Mutations in a nanobody designed against a bacterial PadR family regulator

The starting design, a 113-residue nanobody, sat on a largely helical face of a PadR family transcriptional regulator.

Target sequence: MSLEFILLGLLRRPASGYDLKKFFDEGIGYFWAAELSQIYPTLKRLEKRGWVRSRAAASKRGSGRRVYVTTPAGRRALREWLRGEPQFGDERFAYLAQVYFMDELKDLRQTIRFFGRMRDHFATKLDALRMLDRRWAEADPRYPDDLPTSELHLQLTLRKGLLSLEAHVLWCDEAIRRMGARLPGAKPRRPQPKRAS

Starting nanobody sequence: DVQLVESGGGLVQPGGSLRLSCAASESIVFVIFLAWYRQGPGEQRELVAVISIFGSTYYADSVKGRFTISRDNAKNMVYLLMSNLRPEDTAVYYCNRGGVDPWGQGTQVTVSS

A model of the two together, with the target as the first chain:
């Protein structure tokens, strides 16, 4: 499971389950959101294998917070995974399947609204990644071309996210335009001279 | 949002040392970079030092060799150790996640005899 190795990588620095949840919810880790509900069961399996260790951390509110860290055995497992072939997951995009079968509703306006919701989702994520990209460039004169290799690898995933989300937004906009032109009373549209990306 | 609170400033003589602290309201373990900035009287805020999620550092030329940025993820703290201070280092020092609002109130460092 890819989540096991993602957690082994993240926990090279001591972190709590709450810290991991935030990484998947808020940052570049958004690409792995589909497995979020598996974090604690996965941590339990990793700890049972001896790949992760945990300890209770001090808390002013009296509730224990567990902090996890990858063990030497876990780091060896991570390195073996990284040496392997690229893993193309069996990714099923539910939203794409919904689009594929949307004619079952016999209502093109519903499909247009569905694309509007998808567009808003992708645009929100794109805005977050663009903000990170801009702020990193402003804060670190080494960004992006002179970054150390550790930061380079992270930046490569940010770049992939930017390109992907831009394409998703463009896809939604094109689909909405094409479907809108088919609605009763739609006016013929002339090609727009501006293309902003 | 993570709130960052600066402390540790004060009055110091030229050649002296100070350690500034930045306390985060939430975990910083996965924050990609954290930075110190400073703003002198009538000046624009300028970058002083950066530390990445992986611990690599960058320093402005004016402070290179004299200042050290560090982070302690367990304590949610970022530090700026300033050595061999000069009058031109006099400023309000701010800690931030790369120039994003909101900014803290900062901590005043004054270098004078």
């Amino acid at each position: 499971m890819s989540l096991e190795f993602i957690l082994l990588g993240l926990l090279r620095r001591p972190a709590s389950g709450y810290d991991l949840k935030k990484f998947f919810d808020e940052g570049i880790g958004y690409f792995w959101a589909a497995e979020l509900s598996q974090i604690y069961p996965t941590l339990k399996r990793l700890e049972k294998r001896g790949w992760v260790r945990s300890r209770a951390a001090a808390s002013k509110r009296g509730s224990g917070r567990r902090v996890y860290v990858t063990t030497p055995a876990g780091r060896r497992a991570l390195r073996e995974w990284l040496r392997g072939e690229p893993q193309f997951g069996d990714e099923r995009f539910a939203y794409l399947a919904q689009v594929y079968f949307m004619d079952e509703l016999k209502d093109l306006r519903q499909t247009i609204r569905f694309f509007g919701r998808m567009r808003d989702h992708f645009a929100t994520k794109l805005d977050a990644l663009r903000m990170l990209d801009r702020r990193w460039a402003e804060a670190d004169p080494r960004y992006p071309d002179d970054l150390p290799t550790s930061e380079l690898h992270l930046q490569l995933t940010l770049r992939k996210g930017l390109l992907s989300l831009e394409a998703h937004v463009l896809w939604c906009d094109e689909a909405i335009r094409r479907m809108g032109a088919r609605l009763p009373g739609a006016k013929p549209r002339r090609p727009q001279p501006k293309r902003a990306s | 949002d993570v709130q960052l609170v600066e402390s540790g400033g004060g009055l110091v003589q030229p050649g002296g040392s100070l350690r500034l602290s930045c306390a985060a309201s939430e975990s910083i373990v996965f924050v990609i970079f954290l930075a110190w900035y400073r703003q002198g009287p009538g000046e624009q805020r300028e970058l002083v030092a950066v530390i990445s999620i992986f611990g690599s550092t960058y320093y402005a030329d004016s402070v290179k060799g004299r200042f050290t940025i560090s982070r302690d993820n367990a304590k949610n703290m970022v530090y700026l150790l300033m050595s061999n201070l000069r009058p031109e280092d006099t400023a309000v020092y701010y800690c931030n996640r790369g120039g994003v609002d909101p900014w803290g109130q900062g901590t005043q460092v004054t270098v004078s005899s």

Numbering is sequential along each chain, rather than by an antibody scheme. CDR1 lay against target L10, A15 and D19 to F23, and also reached target W136. CDR2 met target R13, P141, R142 and E151, while CDR3 touched target R135. All structures and binding outcomes here are computational predictions, not measurements. Each candidate was built on the baseline, the best design up to that point, and compared with it.

The first candidate combined V29→Y, G99→T and V100→S. Binder V29 had rested on target A15 and D19, and V100 on target R135, while G99 had no stable contact. The predicted verdict was reduced binding, so the baseline stood. Y29 hydrogen-bonded to the backbone of target R13 and P14, T99 to target E138, and S100 to target R135. However, binder E26 now lay near the target's own E26, and that repulsion may have offset the new bonds.

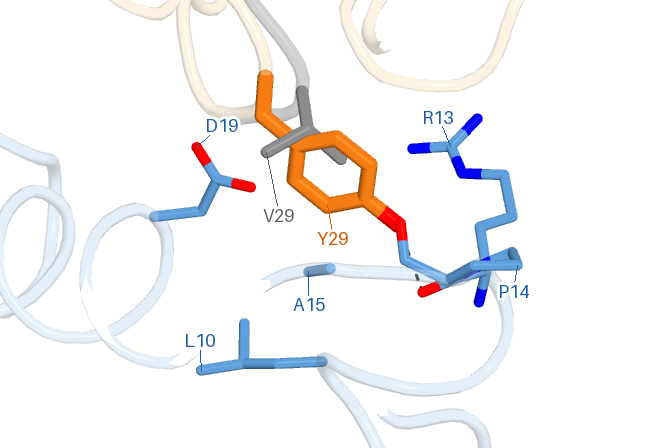
V29→Y beside target R13, P14, A15 and D19, with the old side chain gray, the new one orange and target residues blue. Each close-up shows one of several predicted models, with close polar atoms joined by dashes; the discussion ignores those that don't recur across predictions.

F30→Y, I53→T and V100→I came next. Binder F30 had nestled among target L10, A15, D19, L20 and F23, with I53 against target R13 and V100 against target R135. Versus the baseline, this candidate was probably the weaker binder, and it was dropped. Y30 hydrogen-bonded to the target L10 backbone and T53 to target R13, while I100 stayed on target R135. Binder V29 lost target A15, but the contacts offered no clear explanation.

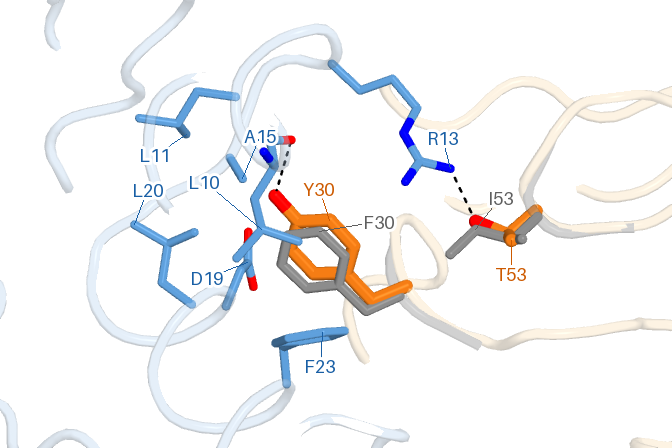
F30→Y and I53→T near target L10, R13, L20 and F23.

Another candidate carried S27→N, F54→E and G99→D. Binder S27 had hydrogen-bonded to target D19, F54 had covered target S150, E151 and L154, and G99 had lacked a partner. Binding was expected to be weaker than the baseline's. N27 kept the hydrogen bond, and D99 found no lasting contact. E54 formed salt bridges with target R12 and R13 but gave up target L154. Replacing hydrophobic contact with a charge beside target E151 may have cost more than those bridges returned.

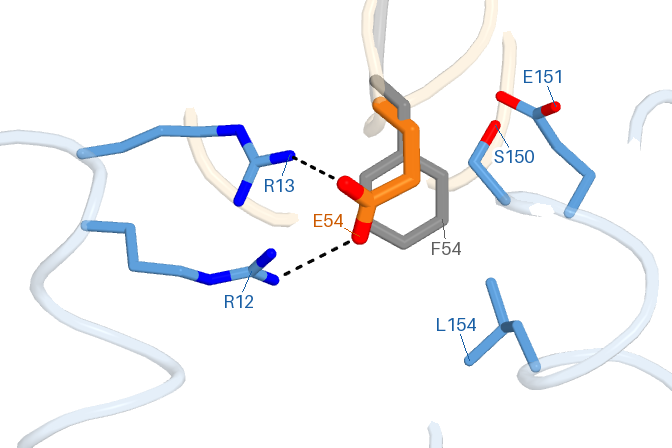
F54→E with target R12, R13, S150, E151 and L154.

F33→V was then paired with G99→T. Binder F33 had lain across target R135, W136 and A139, and G99 remained unengaged. Binding to the target probably improved, and this candidate became the baseline. V33 kept target W136 and A139, T99 hydrogen-bonded to target E138, and binder D101 gained a salt bridge with target R135. Both polar gains had also appeared in the unfavorable first candidate, so the smaller residue at 33 may have mattered, though neither mutation was isolated.

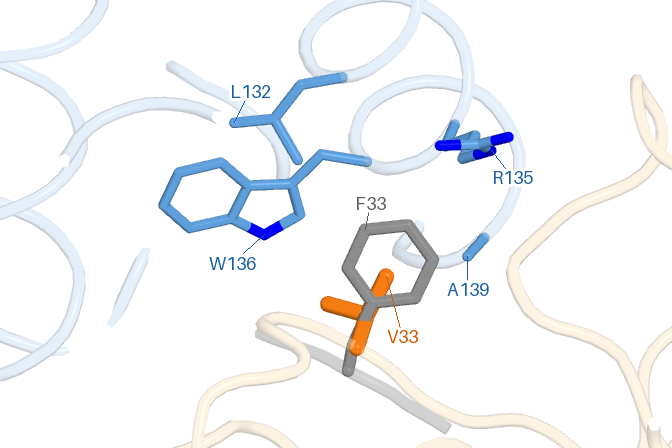
F33→V beside target R135, W136 and A139.

Y58→R replaced a binder ring that leaned on target P141 and R142. Incorporating it was predicted to reduce affinity, and Y58 was retained. R58 reached the same residues, but the backbone hydrogen bond from binder T57 to target R142 disappeared. An aromatic face plausibly suited the proline and arginine better than a flexible, positively charged chain.

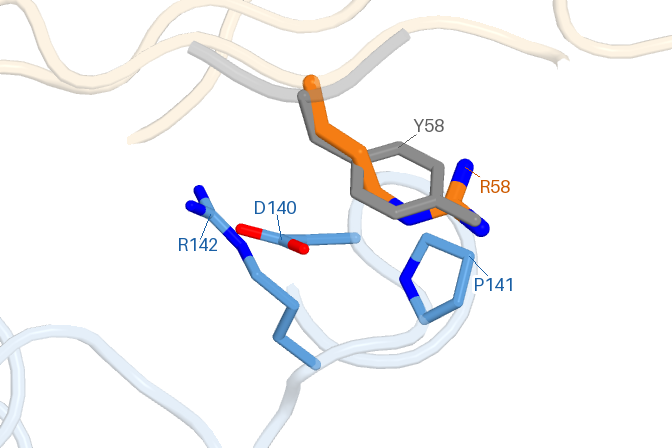
Y58→R at target D140, P141 and R142.

V100→E altered a binder residue that now touched target M131, R134 and R135 and bonded through its backbone to target E138. The computed verdict was essentially unchanged binding, leaving the baseline in place. E100 formed a salt bridge with target R134 but sat close to target E138, and binder T99 lost its backbone bond to that glutamate. Attraction and repulsion may have roughly cancelled.

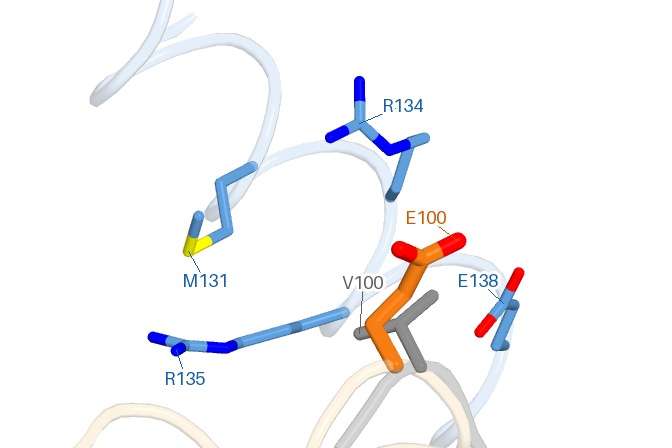
V100→E among target M131, R134, R135 and E138.

V100→S replaced the same valine, with its contacts on target M131, R134, R135 and E138. Versus the baseline, this variant was probably the stronger binder, and it was carried forward. S100 hydrogen-bonded to target E138 through both backbone and side chain, and binder D101 settled against target R135. A small, neutral hydroxyl apparently suited this charged patch, although it had not sufficed in the first candidate's different setting.

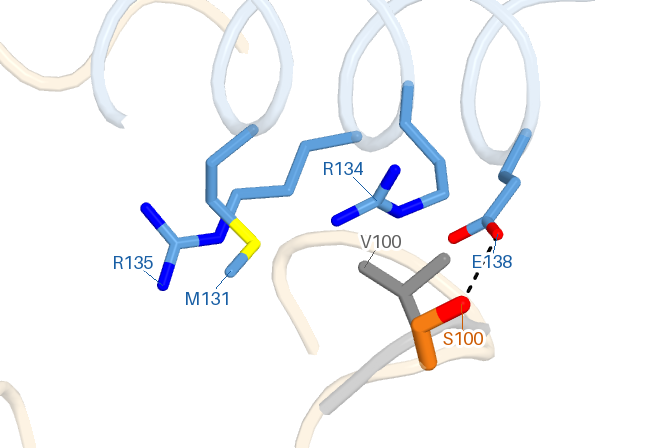
V100→S among target M131, R134, R135 and E138.

S52→H was combined with D101→E. Binder S52 had hydrogen-bonded to target E151, and D101 had formed the salt bridge with target R135. Expected binding fell below the baseline's, so neither was kept. E101 preserved the bridge, while H52 switched its hydrogen bonding to target W136 and D140. Binder S56 and T57 both lost their bonds to target R142, suggesting that the larger histidine disturbed CDR2.

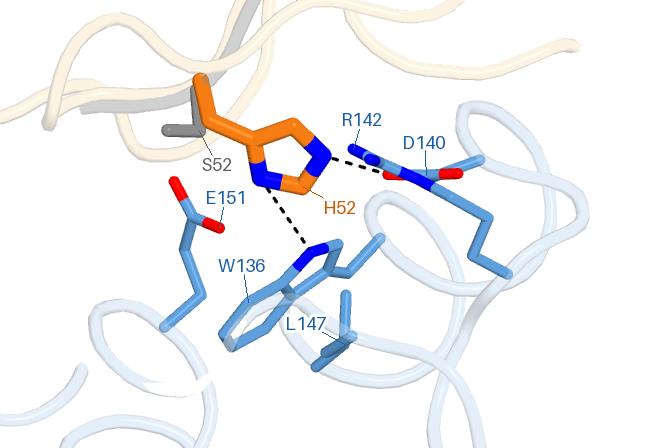
S52→H with target W136, D140, R142 and E151.

I53→E, S56→K and R97→Q followed. Binder I53 had only grazed target R13 and L154, S56 had hydrogen-bonded to target R142 and E151, and R97 had pressed against the like-charged target R135. Binding probably deteriorated, and the baseline was unchanged. E53 gained a salt bridge with target R13, and Q97 touched target R135 without the repulsion. K56 lay on target P148 and E151 but made neither of serine's hydrogen bonds, a loss that may have outweighed the gains.

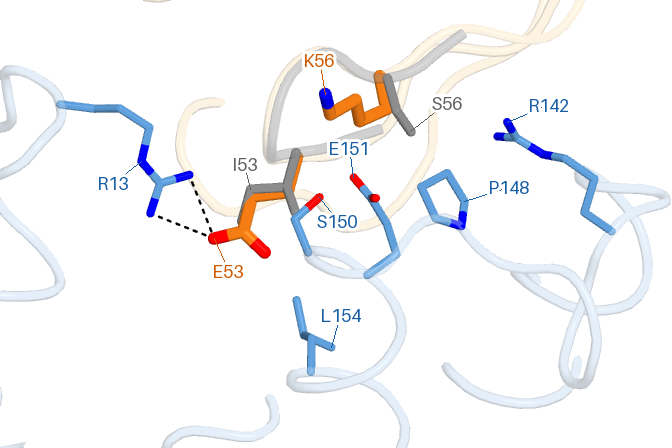
S56→K and I53→E near target R13, R142, P148 and E151.

The next candidate held Y58→V, R97→Y and S100→I. Binder Y58 had contacted target P141 and R142, R97 target R135, and S100 target E138. Incorporating the three was predicted to lower affinity, and they were set aside. V58 kept its partners, but Y97 and I100 made only glancing contact. The bonds from binder positions 99 and 100 to target E138 were weakened or lost, as was the bond from binder T57 to target R142, which could account for the decline.

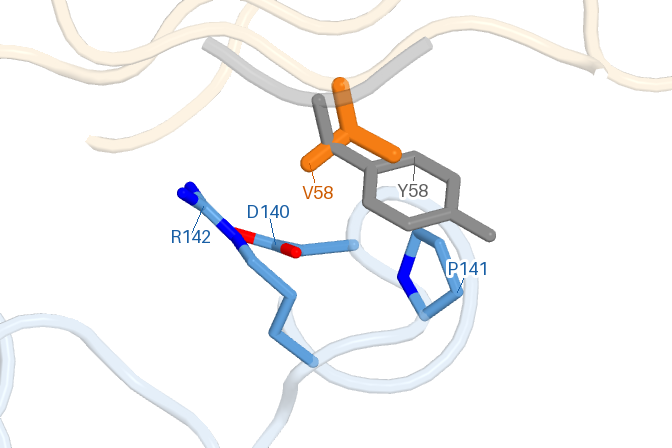
Y58→V at target D140, P141 and R142.

V29→Y was then tested alone, where the binder valine touched only target D19. The modelled verdict was about the same binding, so V29 stayed. Y29 hydrogen-bonded to the target L10 backbone and added contact with target R13 and A15, while binder F30 lost target A15. The neighboring rings may have been competing for one surface.

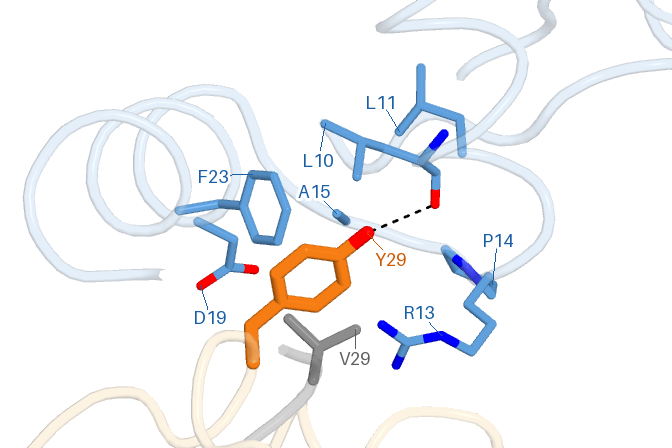
V29→Y beside target L10, R13, A15 and D19.

V50→A, F54→P and T57→A all fell in CDR2. Binder V50 had touched target D140, F54 had spanned target R13, S150, E151 and L154, and the T57 backbone had bonded to target R142. Versus the baseline, the candidate was probably the weaker binder and went no further. A50 met target A139 instead, P54 gained a backbone bond to target R13 but missed target L154, and A57 scarcely reached target R142. The smaller side chains likely filled the interface less well.

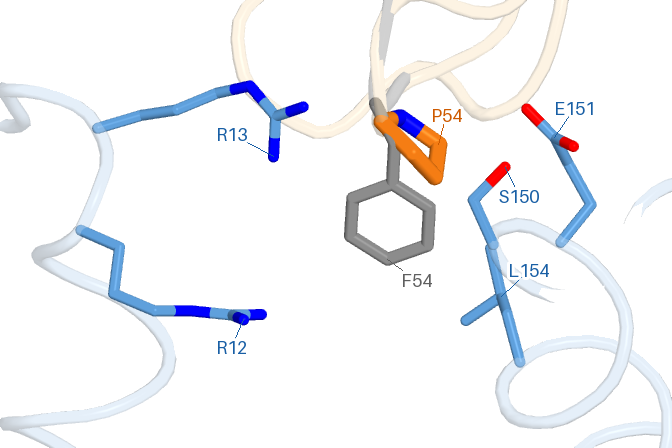
F54→P with target R13, S150, E151 and L154.

E26→I, S27→G and S52→N were introduced together. Binder E26 had formed a salt bridge with target K22, while S27 and S52 had hydrogen-bonded to target D19 and E151, respectively. Binding was expected to be far weaker than that of the baseline, which was kept. G27 and N52 still bonded to those partners, but I26 merely rested on target Y18 and K22. The nanobody shifted, losing contacts along target A139 to P141. The salt bridge may have helped hold its orientation, though no single mutation could be blamed.

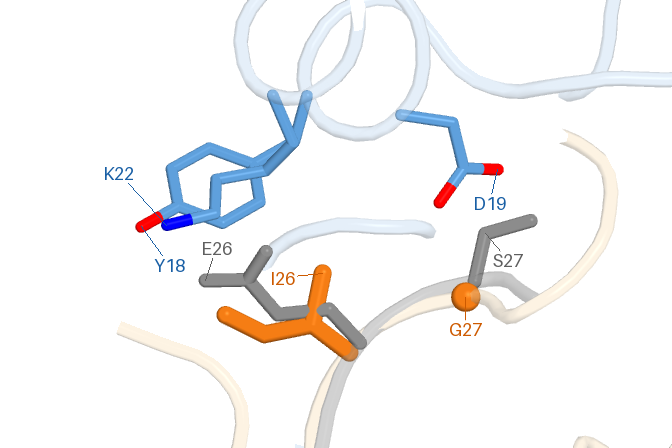
E26→I and S27→G near target Y18, D19 and K22, with the old binder laid onto the new pose.

V33→F, Y58→N and S100→I formed another candidate. Binder V33 had contacted target W136 and A139, Y58 target P141 and R142, and S100 target E138. Binding probably deteriorated sharply, and none was adopted. F33 again reached target R135, N58 kept only target P141, and I100 touched target M131 in place of the bonds to target E138. Binder S56 also lost its bond to target E151. Undoing two mutations from earlier gains while removing the ring at 58 plausibly compounded the damage.

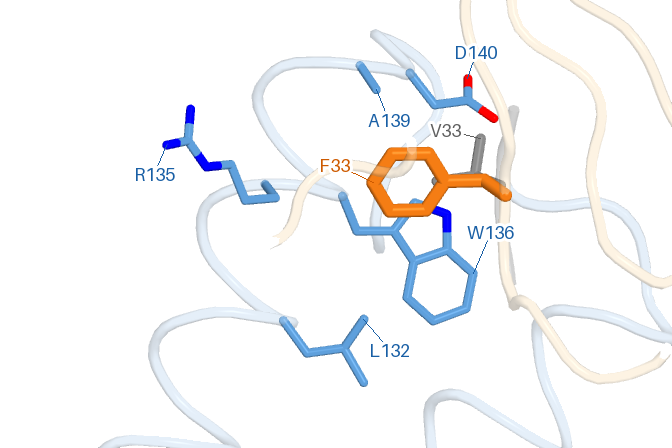
V33→F beside target R135, W136 and A139.

V29→Y, F30→Y and S56→T were then combined. Binder V29 had touched target D19, F30 had occupied the patch around target L10, L20 and F23, and S56 had bonded to target R142 and E151. Incorporating them was predicted to boost affinity, and the candidate became the baseline. Y29 took over much of that patch, hydrogen-bonding to target R13 and the L10 backbone, while Y30 moved onto target K22, F23, E26 and G27. T56 kept serine's bonds and added contact with target P148. Neither tyrosine had brought a gain without the other, suggesting cooperation, though T56 may also have contributed.

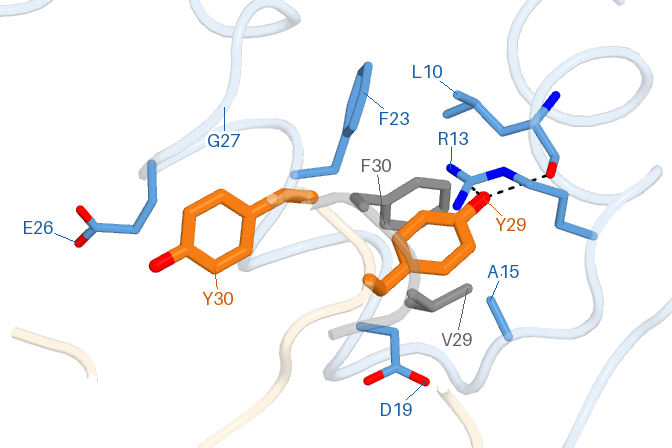
V29→Y and F30→Y against target L10, R13, D19, F23, E26 and G27.

V50→I enlarged a binder side chain lying against target D140. The predicted verdict was little change in binding, and V50 remained. I50 made the same contact, so its extra carbon apparently found nothing useful to fill.

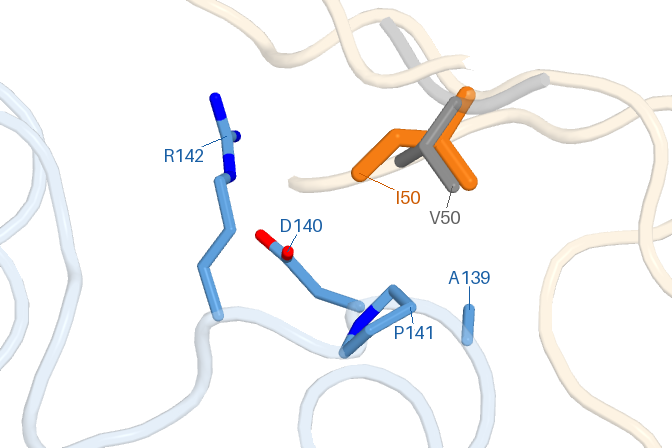
V50→I near target A139, D140, P141 and R142.

Y30→L was paired with F54→Y. Binder Y30 had covered target K22, F23, E26 and G27, and F54 target S150, E151 and L154. Versus the baseline, this was probably an equally good binder, and it was not adopted. L30 kept only target K22 and F23, and binder Y29 lost some contact, whereas Y54 retained its partners and added target R13. Either both changes were tolerated or their effects offset each other.

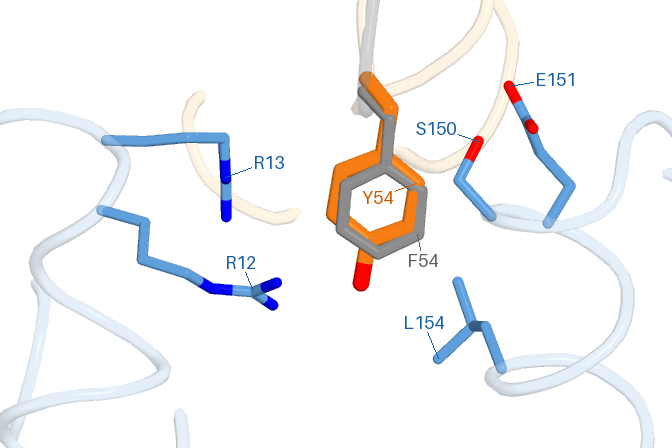
F54→Y with target R13, S150, E151 and L154.

S52→Q lengthened the binder residue that hydrogen-bonded to target E151. Binding was expected to be weaker than the baseline's, so S52 was retained. Like histidine, Q52 bonded to target W136 and D140 instead, and binder T56 lost its bond to target R142. Every larger residue tried here came with a decline, suggesting limited room, although only glutamine was tested alone.

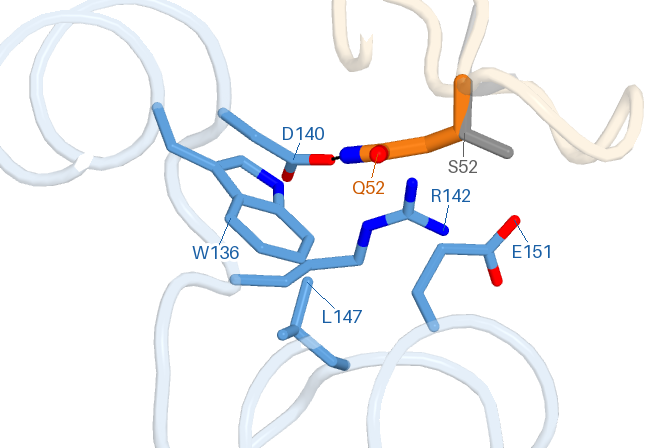
S52→Q with target W136, D140, R142 and E151.

The best design overall carried V29→Y, F30→Y, F33→V, S56→T, G99→T and V100→S. It was predicted to bind far better than the start, with a confidently modelled interface.

Final nanobody sequence: DVQLVESGGGLVQPGGSLRLSCAASESIYYVIVLAWYRQGPGEQRELVAVISIFGTTYYADSVKGRFTISRDNAKNMVYLLMSNLRPEDTAVYYCNRGTSDPWGQGTQVTVSS

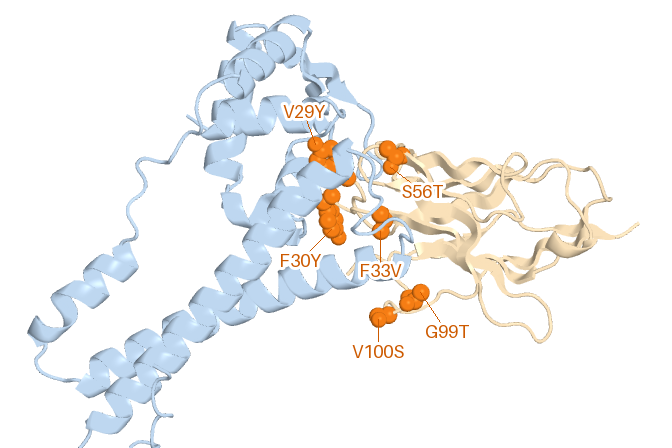
The whole final complex, with the target pale blue, the binder pale orange and side chains that differ from the start as orange spheres.

In CDR1, the predictions favored an aromatic ring on the patch around target L20 and F23, best supplied by binder Y29 with a tyrosine or leucine beside it at 30. The best design also kept binder E26 paired with target K22 and S27 bonded to target D19, and used a compact valine at 33 against target W136 and A139.

In CDR2, they favored small hydroxyl residues at binder 52 and 56 for target E151 and R142, an intact backbone bond at 57, and aromatic rings at 54 and 58 for target L154 and P141. In CDR3, they favored threonine and serine at binder 99 and 100 for target E138, with an acid at 101 facing target R135. They argued against bulk at binder 52, long positive side chains at 56 or 58, isoleucine at 100, and trading existing packing or hydrogen bonds for new salt bridges.